The target is an ester cyclase from Gammaproteobacteria.

Target sequence: MSENSTLDTNKALVRRNFEAIWSQGNLAVADEILAPDYVGHIATLPDAVHGTEAFKQLIAMYHCSFPDTRFEIQDQIAEGNKIATRWIAYGTHRGEFMGIAPSGETMSVTGMSFHRIENGRILESWDDWDALSMLQGMTEDVFQSLSMRI

Starting binder: RVRELVELLSSYLPEDEQEEYLKAYDDYDEAHENGDISDVEYREALTELLKSVMLAGIRGYFQ

The two are predicted to dock like this:
């Protein structure tokens, strides 16, 4: 397979991760595209996520609180076996998160991810996003009350 | 509502840090009640306090 064909295949693999797993919550796809010894580094978690079952539990947790989660890829750059992705995530706060009762607020957050591909599967990932904006979106009613109190 | 949110998010921090956040809120609230700070200054202070405790609380929650 040529280098350009491999880069396109790797970009497609990462795109499928965002579209099928993160957006649609199709956890069976994780068994197809993640390595059995997958390691995920999530910016808010102190410890890495090890294995596909732990990854599925993480996805399920986010979908419990934000069942309409949708990731839109804004840009991708690939070199060798590494893919960098810039994305926006949309969702509505419908379940408790960090002790914050569901607000019903619709919101978006920007983020970036790196993925490392080995043997045609995602072996390692790094995900970073604007967590402050996420919490602000979940508590928009409180911030609006501050801006409207005169 | 603001104090409740500050209390919730700072509860993920060590006790002395939570106490500092709650004291900061109470000091701003008292200053506003006494007329020592304006409505604008009060809203700006509480907004910055909320942002600060949100960042700290995220780190504390996932520890």
């Amino acid at each position: 397979m040529s280098e350009n064909s491999t880069l396109d295949t790797n970009k497609a693999l990462v795109r499928r991760n965002f579209e099928a797993i993160w957006s649609q919550g199709n956890l069976a796809v994780a068994d197809e595209i993640l390595a059995p010894d997958y390691v995920g580094h999530i910016a808010t978690l102190p410890d890495a996520v090890h294995g596909t079952e732990a990854f599925k539990q993480l996805i399920a947790m986010y979908h419990c609180s934000f069942p309409d989660t949708r990731f839109e890829i804004q840009d991708q750059i690939a070199e060798g076996n590494k893919i960098a992705t810039r994305w926006i995530a949309y969702g509505t706060h419908r379940g408790e998160f960090m002790g914050i009762a569901p607000s019903g607020e619709t919101m978006s957050v920007t983020g970036m991810s790196f993925h490392r591909i080995e043997n045609g599967r995602i072996l390692e990932s790094w995900d970073d996003w604007d967590a402050l904006s996420m919490l602000q979106g979940m508590t928009e009613d409180v911030f609006q009350s501050l801006s409207m109190r005169i | 509502r603001v104090r409740e949110l500050v209390e919730l998010l700072s509860s993920y921090l060590p006790e002395d840090e939570q106490e500092e956040y709650l004291k900061a809120y109470d000091d701003y609230d008292e200053a506003h009640e006494n007329g020592d700070i304006s409505d604008v200054e009060y809203r700006e202070a509480l907004t910055e306090l909320l942002k600060s405790v949100m960042l700290a609380g995220i780190r504390g929650y996932f520890q």

All structures and outcomes here are model predictions, so experiments might show different effects on binding.

What happens when the starting binder, which serves as the template until a mutant beats it, takes the swaps Y61L and F62A? The mutant underperforms in silico. In helix 3, Y61 rests on the target's M98, and F62 on its T44 and L45. With both rings gone, the model cannot place the binder reliably, perhaps because too little nonpolar surface remains at this end.

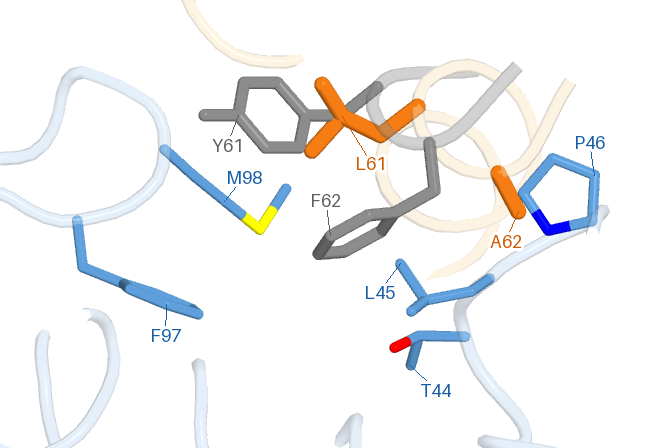
Y61L and F62A overlaid on the template's pose near target T44, L45 and M98, with old side chains gray, new ones orange and target residues blue. In every panel, a dashed line is a polar contact in that particular model; the text follows the consensus of the predictions, so the two can differ.

How does the template fare with L50Y, K51S, I58Y and F62S? These helix 3 swaps are predicted to impair binding severely. L50 originally lies against target F143, I58 against target T44, M98, A131 and L135, and F62 against target T44 and L45, while K51 only grazes the surface. The mutant's position is uncertain, and no single swap can be blamed.

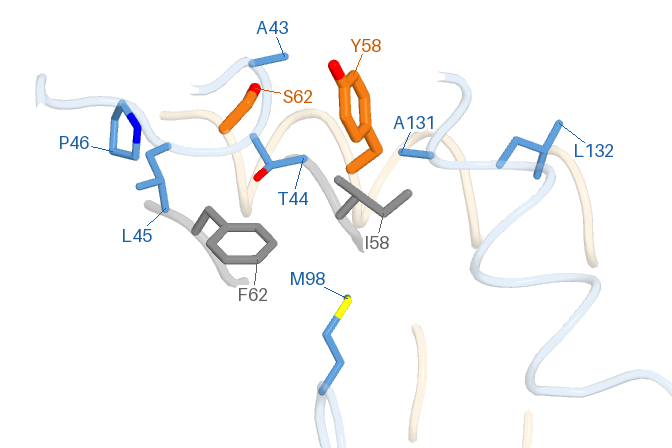
I58Y and F62S laid over the template's pose, beside target T44, L45, M98 and A131.

What about D39Y, R43Y, L55F and I58Q, also in helix 3? This mutant is far less likely to bind, by the model, and finds no dependable pose. D39 and L55 have little contact to lose, whereas R43 leans on target L146 and I150. A polar glutamine in the largely nonpolar site around I58 is a plausible cause, though it is not tested alone.

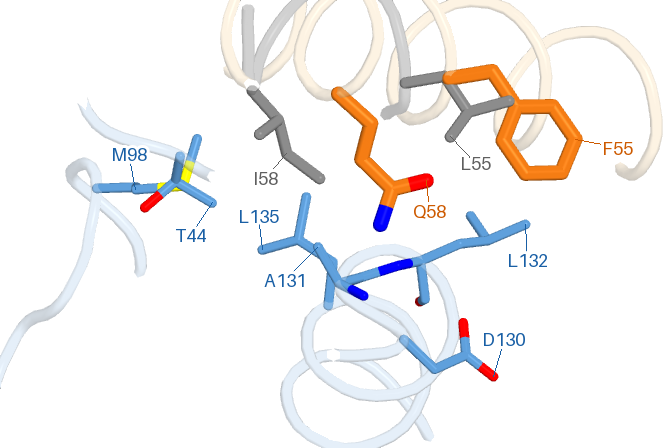
L55F and I58Q superimposed on the template's pose near target M98, A131, L132 and L135.

What does Y12L do in helix 1? It is predicted to diminish binding. Y12 both lies against the target's M98 and hydrogen-bonds to its backbone. Leucine keeps some greasy bulk but cannot make that side-chain bond, which may explain why the docking becomes uncertain.

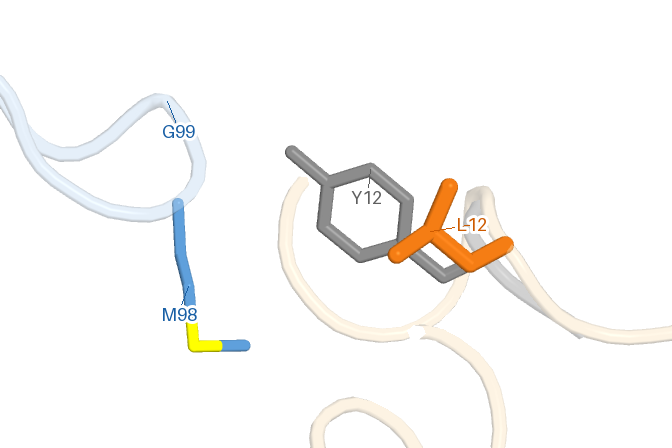
Y12L overlaid on the template's pose, next to target M98 and G99.

And L5A, in the same helix? The mutant underperforms badly in silico, with no trustworthy placement. L5 nestles against target T139 and V142. Alanine is probably too short to reach them, and since this swap comes alone, it marks L5 as a likely anchor.

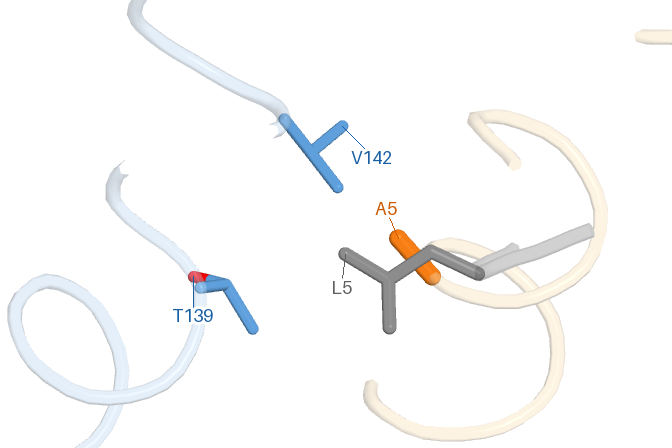
L5A beside target T139 and V142.

How do L9F, I58Y and Y61F work together? They are predicted to boost binding, and the mutant becomes the template. In helix 1, L9 merely brushes target M98 and I100, but F9 presses on both and on L135. Y58 keeps the isoleucine's partners, adds target F97 and M134, and hydrogen-bonds to target Y62. F61 stays on target M98, while the binder's M54 leaves target L132. The larger rings seem to fill unused space. Credit is shared, but I58Y, also part of an earlier losing mutant, can evidently be accommodated.

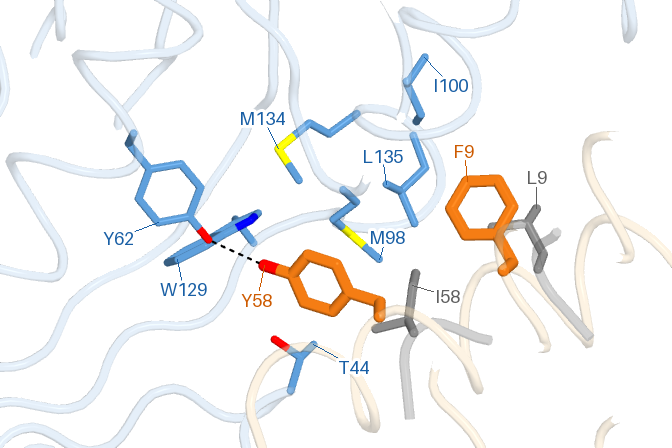
L9F and I58Y among target T44, Y62, M98, I100, M134 and L135.

What follows from Y12S on this template? Binding is predicted to be impaired. The tyrosine's packing and backbone bond at target M98 vanish, and serine makes no lasting contact. Nearby residues shift too, with Y58 losing target T44 and M98 but gaining L132. Taken with Y12L, this suggests that position 12 needs a hydroxyl with the ring's reach.

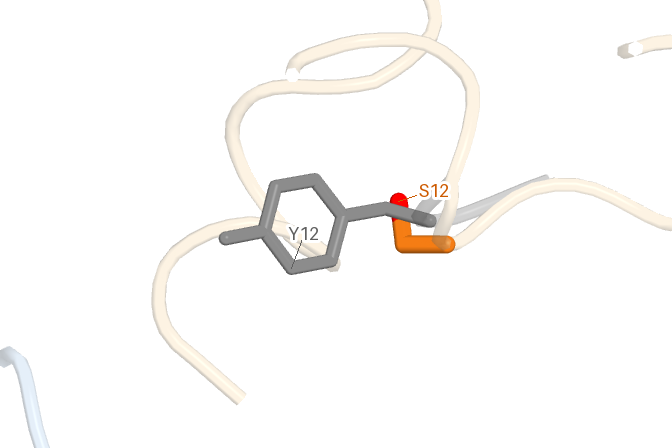
Y12S, with the old binder laid onto the new pose and no target residue near enough to draw.

What is the effect of M54L, in helix 3? The mutant outperforms the template in silico and replaces it. Leucine meets the same target residues as methionine, L135 and F143. Elsewhere, Y58 gains target L45 and R59 gains target T44, while L55 lets go of target L132. The shorter side chain may allow the helix to settle a little differently.

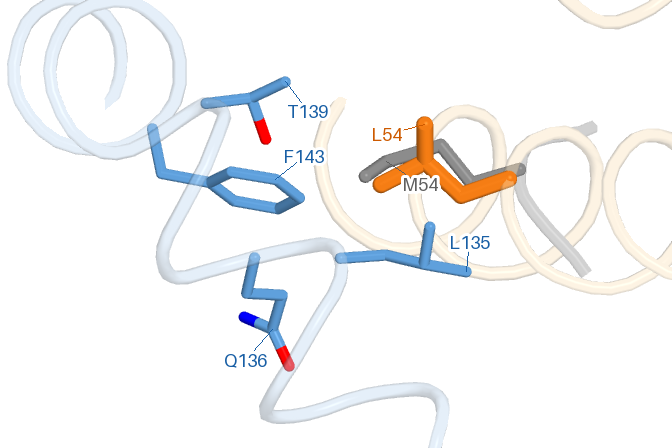
M54L near target L135, Q136, T139 and F143.

Suppose V40E, L54M and F61Y are made together: what then? The model rates this mutant less likely to bind. Position 40 stays off the target, and either ring at 61 touches target M98. M54 adds target Q136, yet the recent Y58 and R59 gains disappear, as does a salt bridge from R1 to target D141. This fits the preference for leucine over methionine, without isolating it.

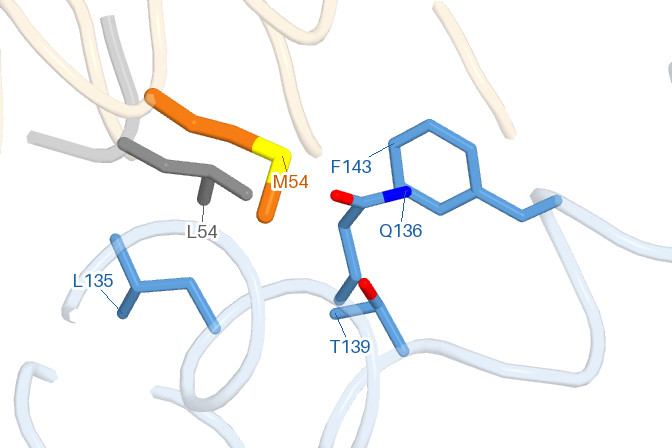
L54M alongside target L135, Q136, T139 and F143.

Where do L8T, E44Q, L54A and F62L lead? They are predicted to improve binding, and all pass into the template. T8 remains on target G99, and position 44 has no stable contact either way. A54 keeps target L135 but gives up F143, and L62 keeps target L45 and M61 but gives up L58. Meanwhile Y12 gains a bond to the backbone of target G99, R43 reaches target R149, and F61 reaches target M61, although F9 loses target L135 and Y58 loses target L45. Smaller side chains may let their neighbours seat better, but the individual contributions are unknown.

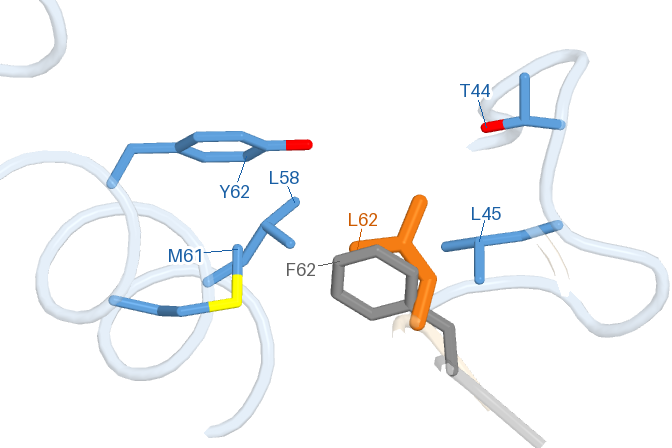
F62L near target L45, L58 and M61.

How does a mutant with Y12L, R43F and Q63W compare? It falls far short of the template in silico, and its pose is unreliable. The swaps remove Y12's bonds to the backbone of target M98 and G99, and R43's bond to the backbone of target L146. They also put a bulky ring where the terminal Q63 touches target P46. Y12L is already unfavorable alone, so the other swaps' roles remain open.

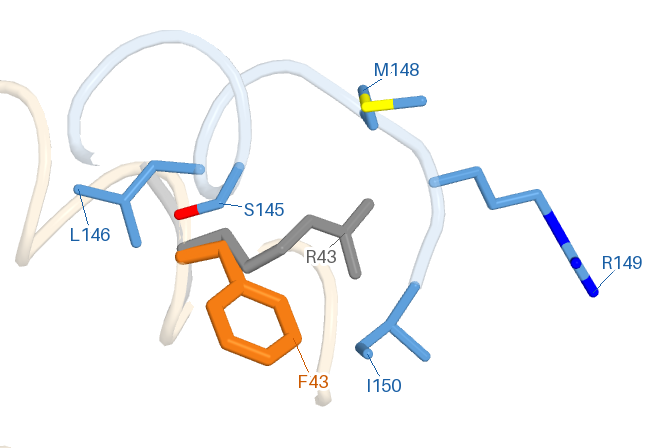
R43F laid over the template's pose near target L146, R149 and I150.

What comes of R1P and R59K? The pair is predicted to boost binding and is carried forward. By now the N-terminal R1 has no persistent target contact, and neither does proline. In helix 3, K59 rests on target T44 just as arginine does. The contacts do not explain the gain.

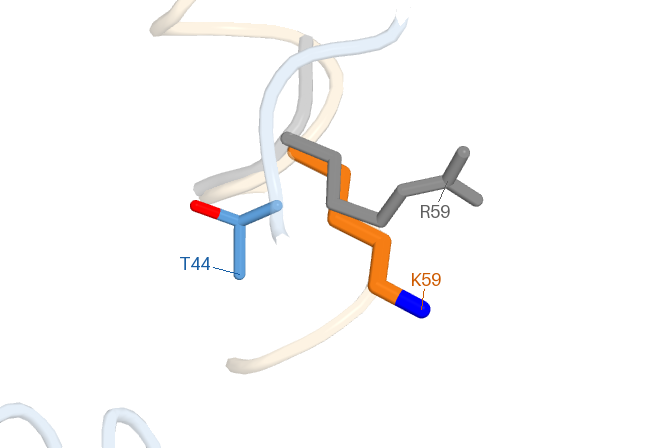
R59K next to target T44.

What do E33D and R43Y bring? Predicted binding is about the same, so the template stands. Position 33, in helix 2, stays clear of the target. R43 lies along target L146 and R149 and bonds to both backbones. Y43 keeps that packing, bonds only to R149 and adds target I150, which the binder's Q44 now touches too. Extra packing may offset the lost bonding.

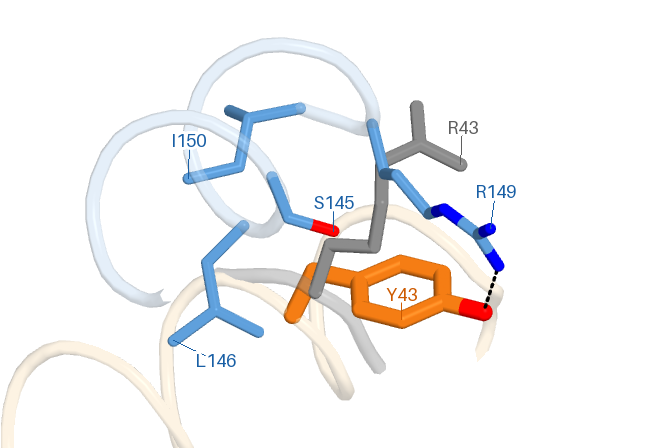
R43Y beside target L146, R149 and I150.

How about K51E with F61W? These swaps are predicted to diminish binding. E51 keeps the lysine's contacts with target L132 and F143 and adds a hydrogen bond to target Q136. W61 covers target M61, F97 and M98, as F61 does. However, T8 loses target G99, and R43 stops packing against target R149. The larger ring or reversed charge may nudge the binder, so a new bond need not mean a net gain.

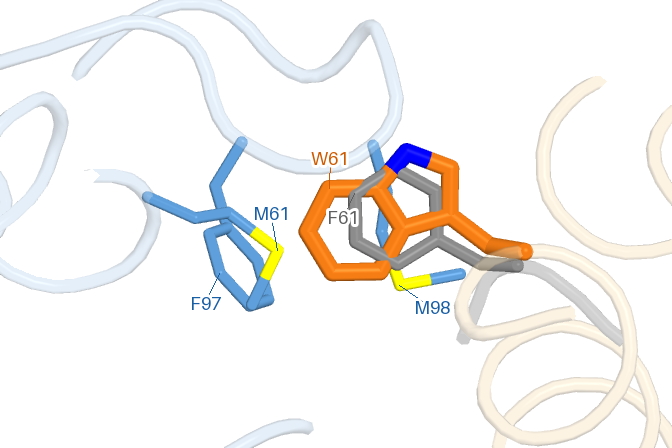
F61W against target M61, F97 and M98.

What results from L55V and K59E? The mutant is less likely to bind, by the model. L55 only skims target A131 and L135, whereas V55 sits against target L132, and E59 still meets target T44. Contacts offer no clear reason. Valine's poorer fit in helices, or a negative charge facing this acidic target, could contribute.

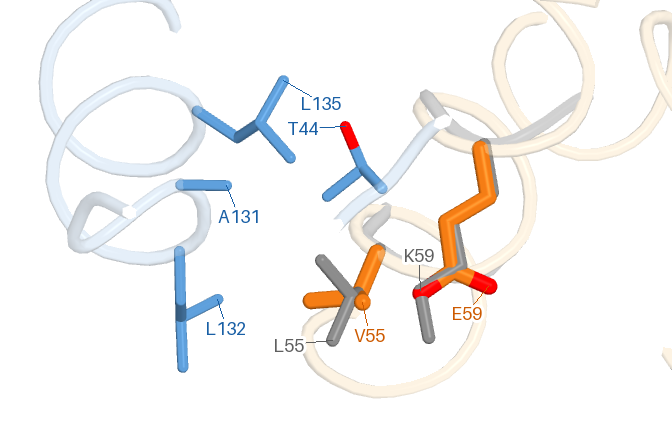
L55V and K59E near target T44, A131, L132 and L135.

What does R43Y do alone? It performs on a par with the template in silico and is not kept. Tyrosine again trades the bond to target L146's backbone for contact with target I150, while still bonding to target R149. This site appears to accept either long side chain that can both pack and hydrogen-bond.

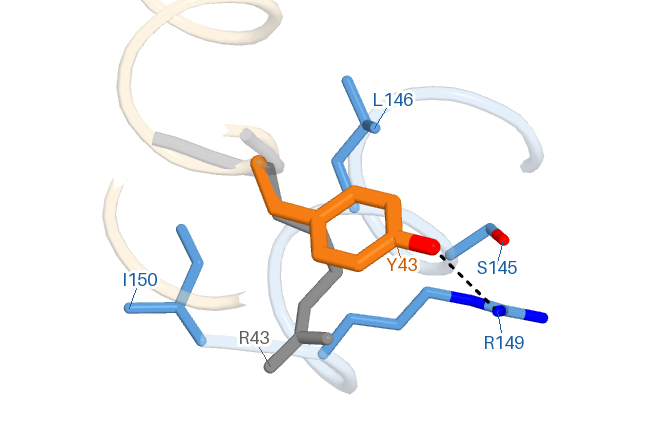
R43Y with target S145, L146, R149 and I150.

The best design is the template that results from R1P and R59K, and it far outperforms the starting binder in silico, with a confidently modelled interface. Relative to the start, it carries R1P, L8T, L9F, E44Q, M54A, I58Y, R59K, Y61F and F62L.

Final binder: PVRELVETFSSYLPEDEQEEYLKAYDDYDEAHENGDISDVEYRQALTELLKSVALAGYKGFLQ

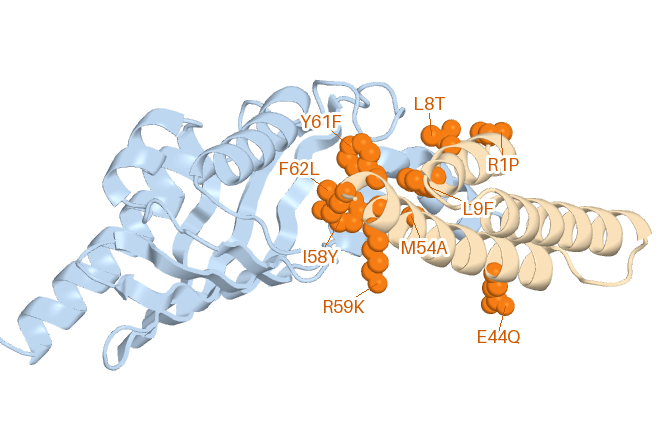
The whole final complex, with the target pale blue, the binder pale orange and side chains that differ from the start as orange spheres.

The predictions favor a mostly nonpolar face formed by helices 1 and 3, with a few well-placed hydrogen bonds. The firmest evidence supports leucine at binder position 5, against target T139 and V142, and tyrosine at 12, bonding to the backbone of target M98 and G99. F9, Y58 and F61, which arrive together, surround target M98, with Y58 also bonding to target Y62. V2, L46 and L50 cover target L146 and F143, and arginine or tyrosine serves at 43. Position 54 favors leucine over methionine and, in combination, accepts alanine, while 62 accepts leucine. The changes to avoid are alanine at 5 and leucine or serine at 12. Glutamine at 58, alanine or serine at 62, tryptophan at 61 and glutamate at 51 or 59 also merit caution, though each appears only alongside other swaps.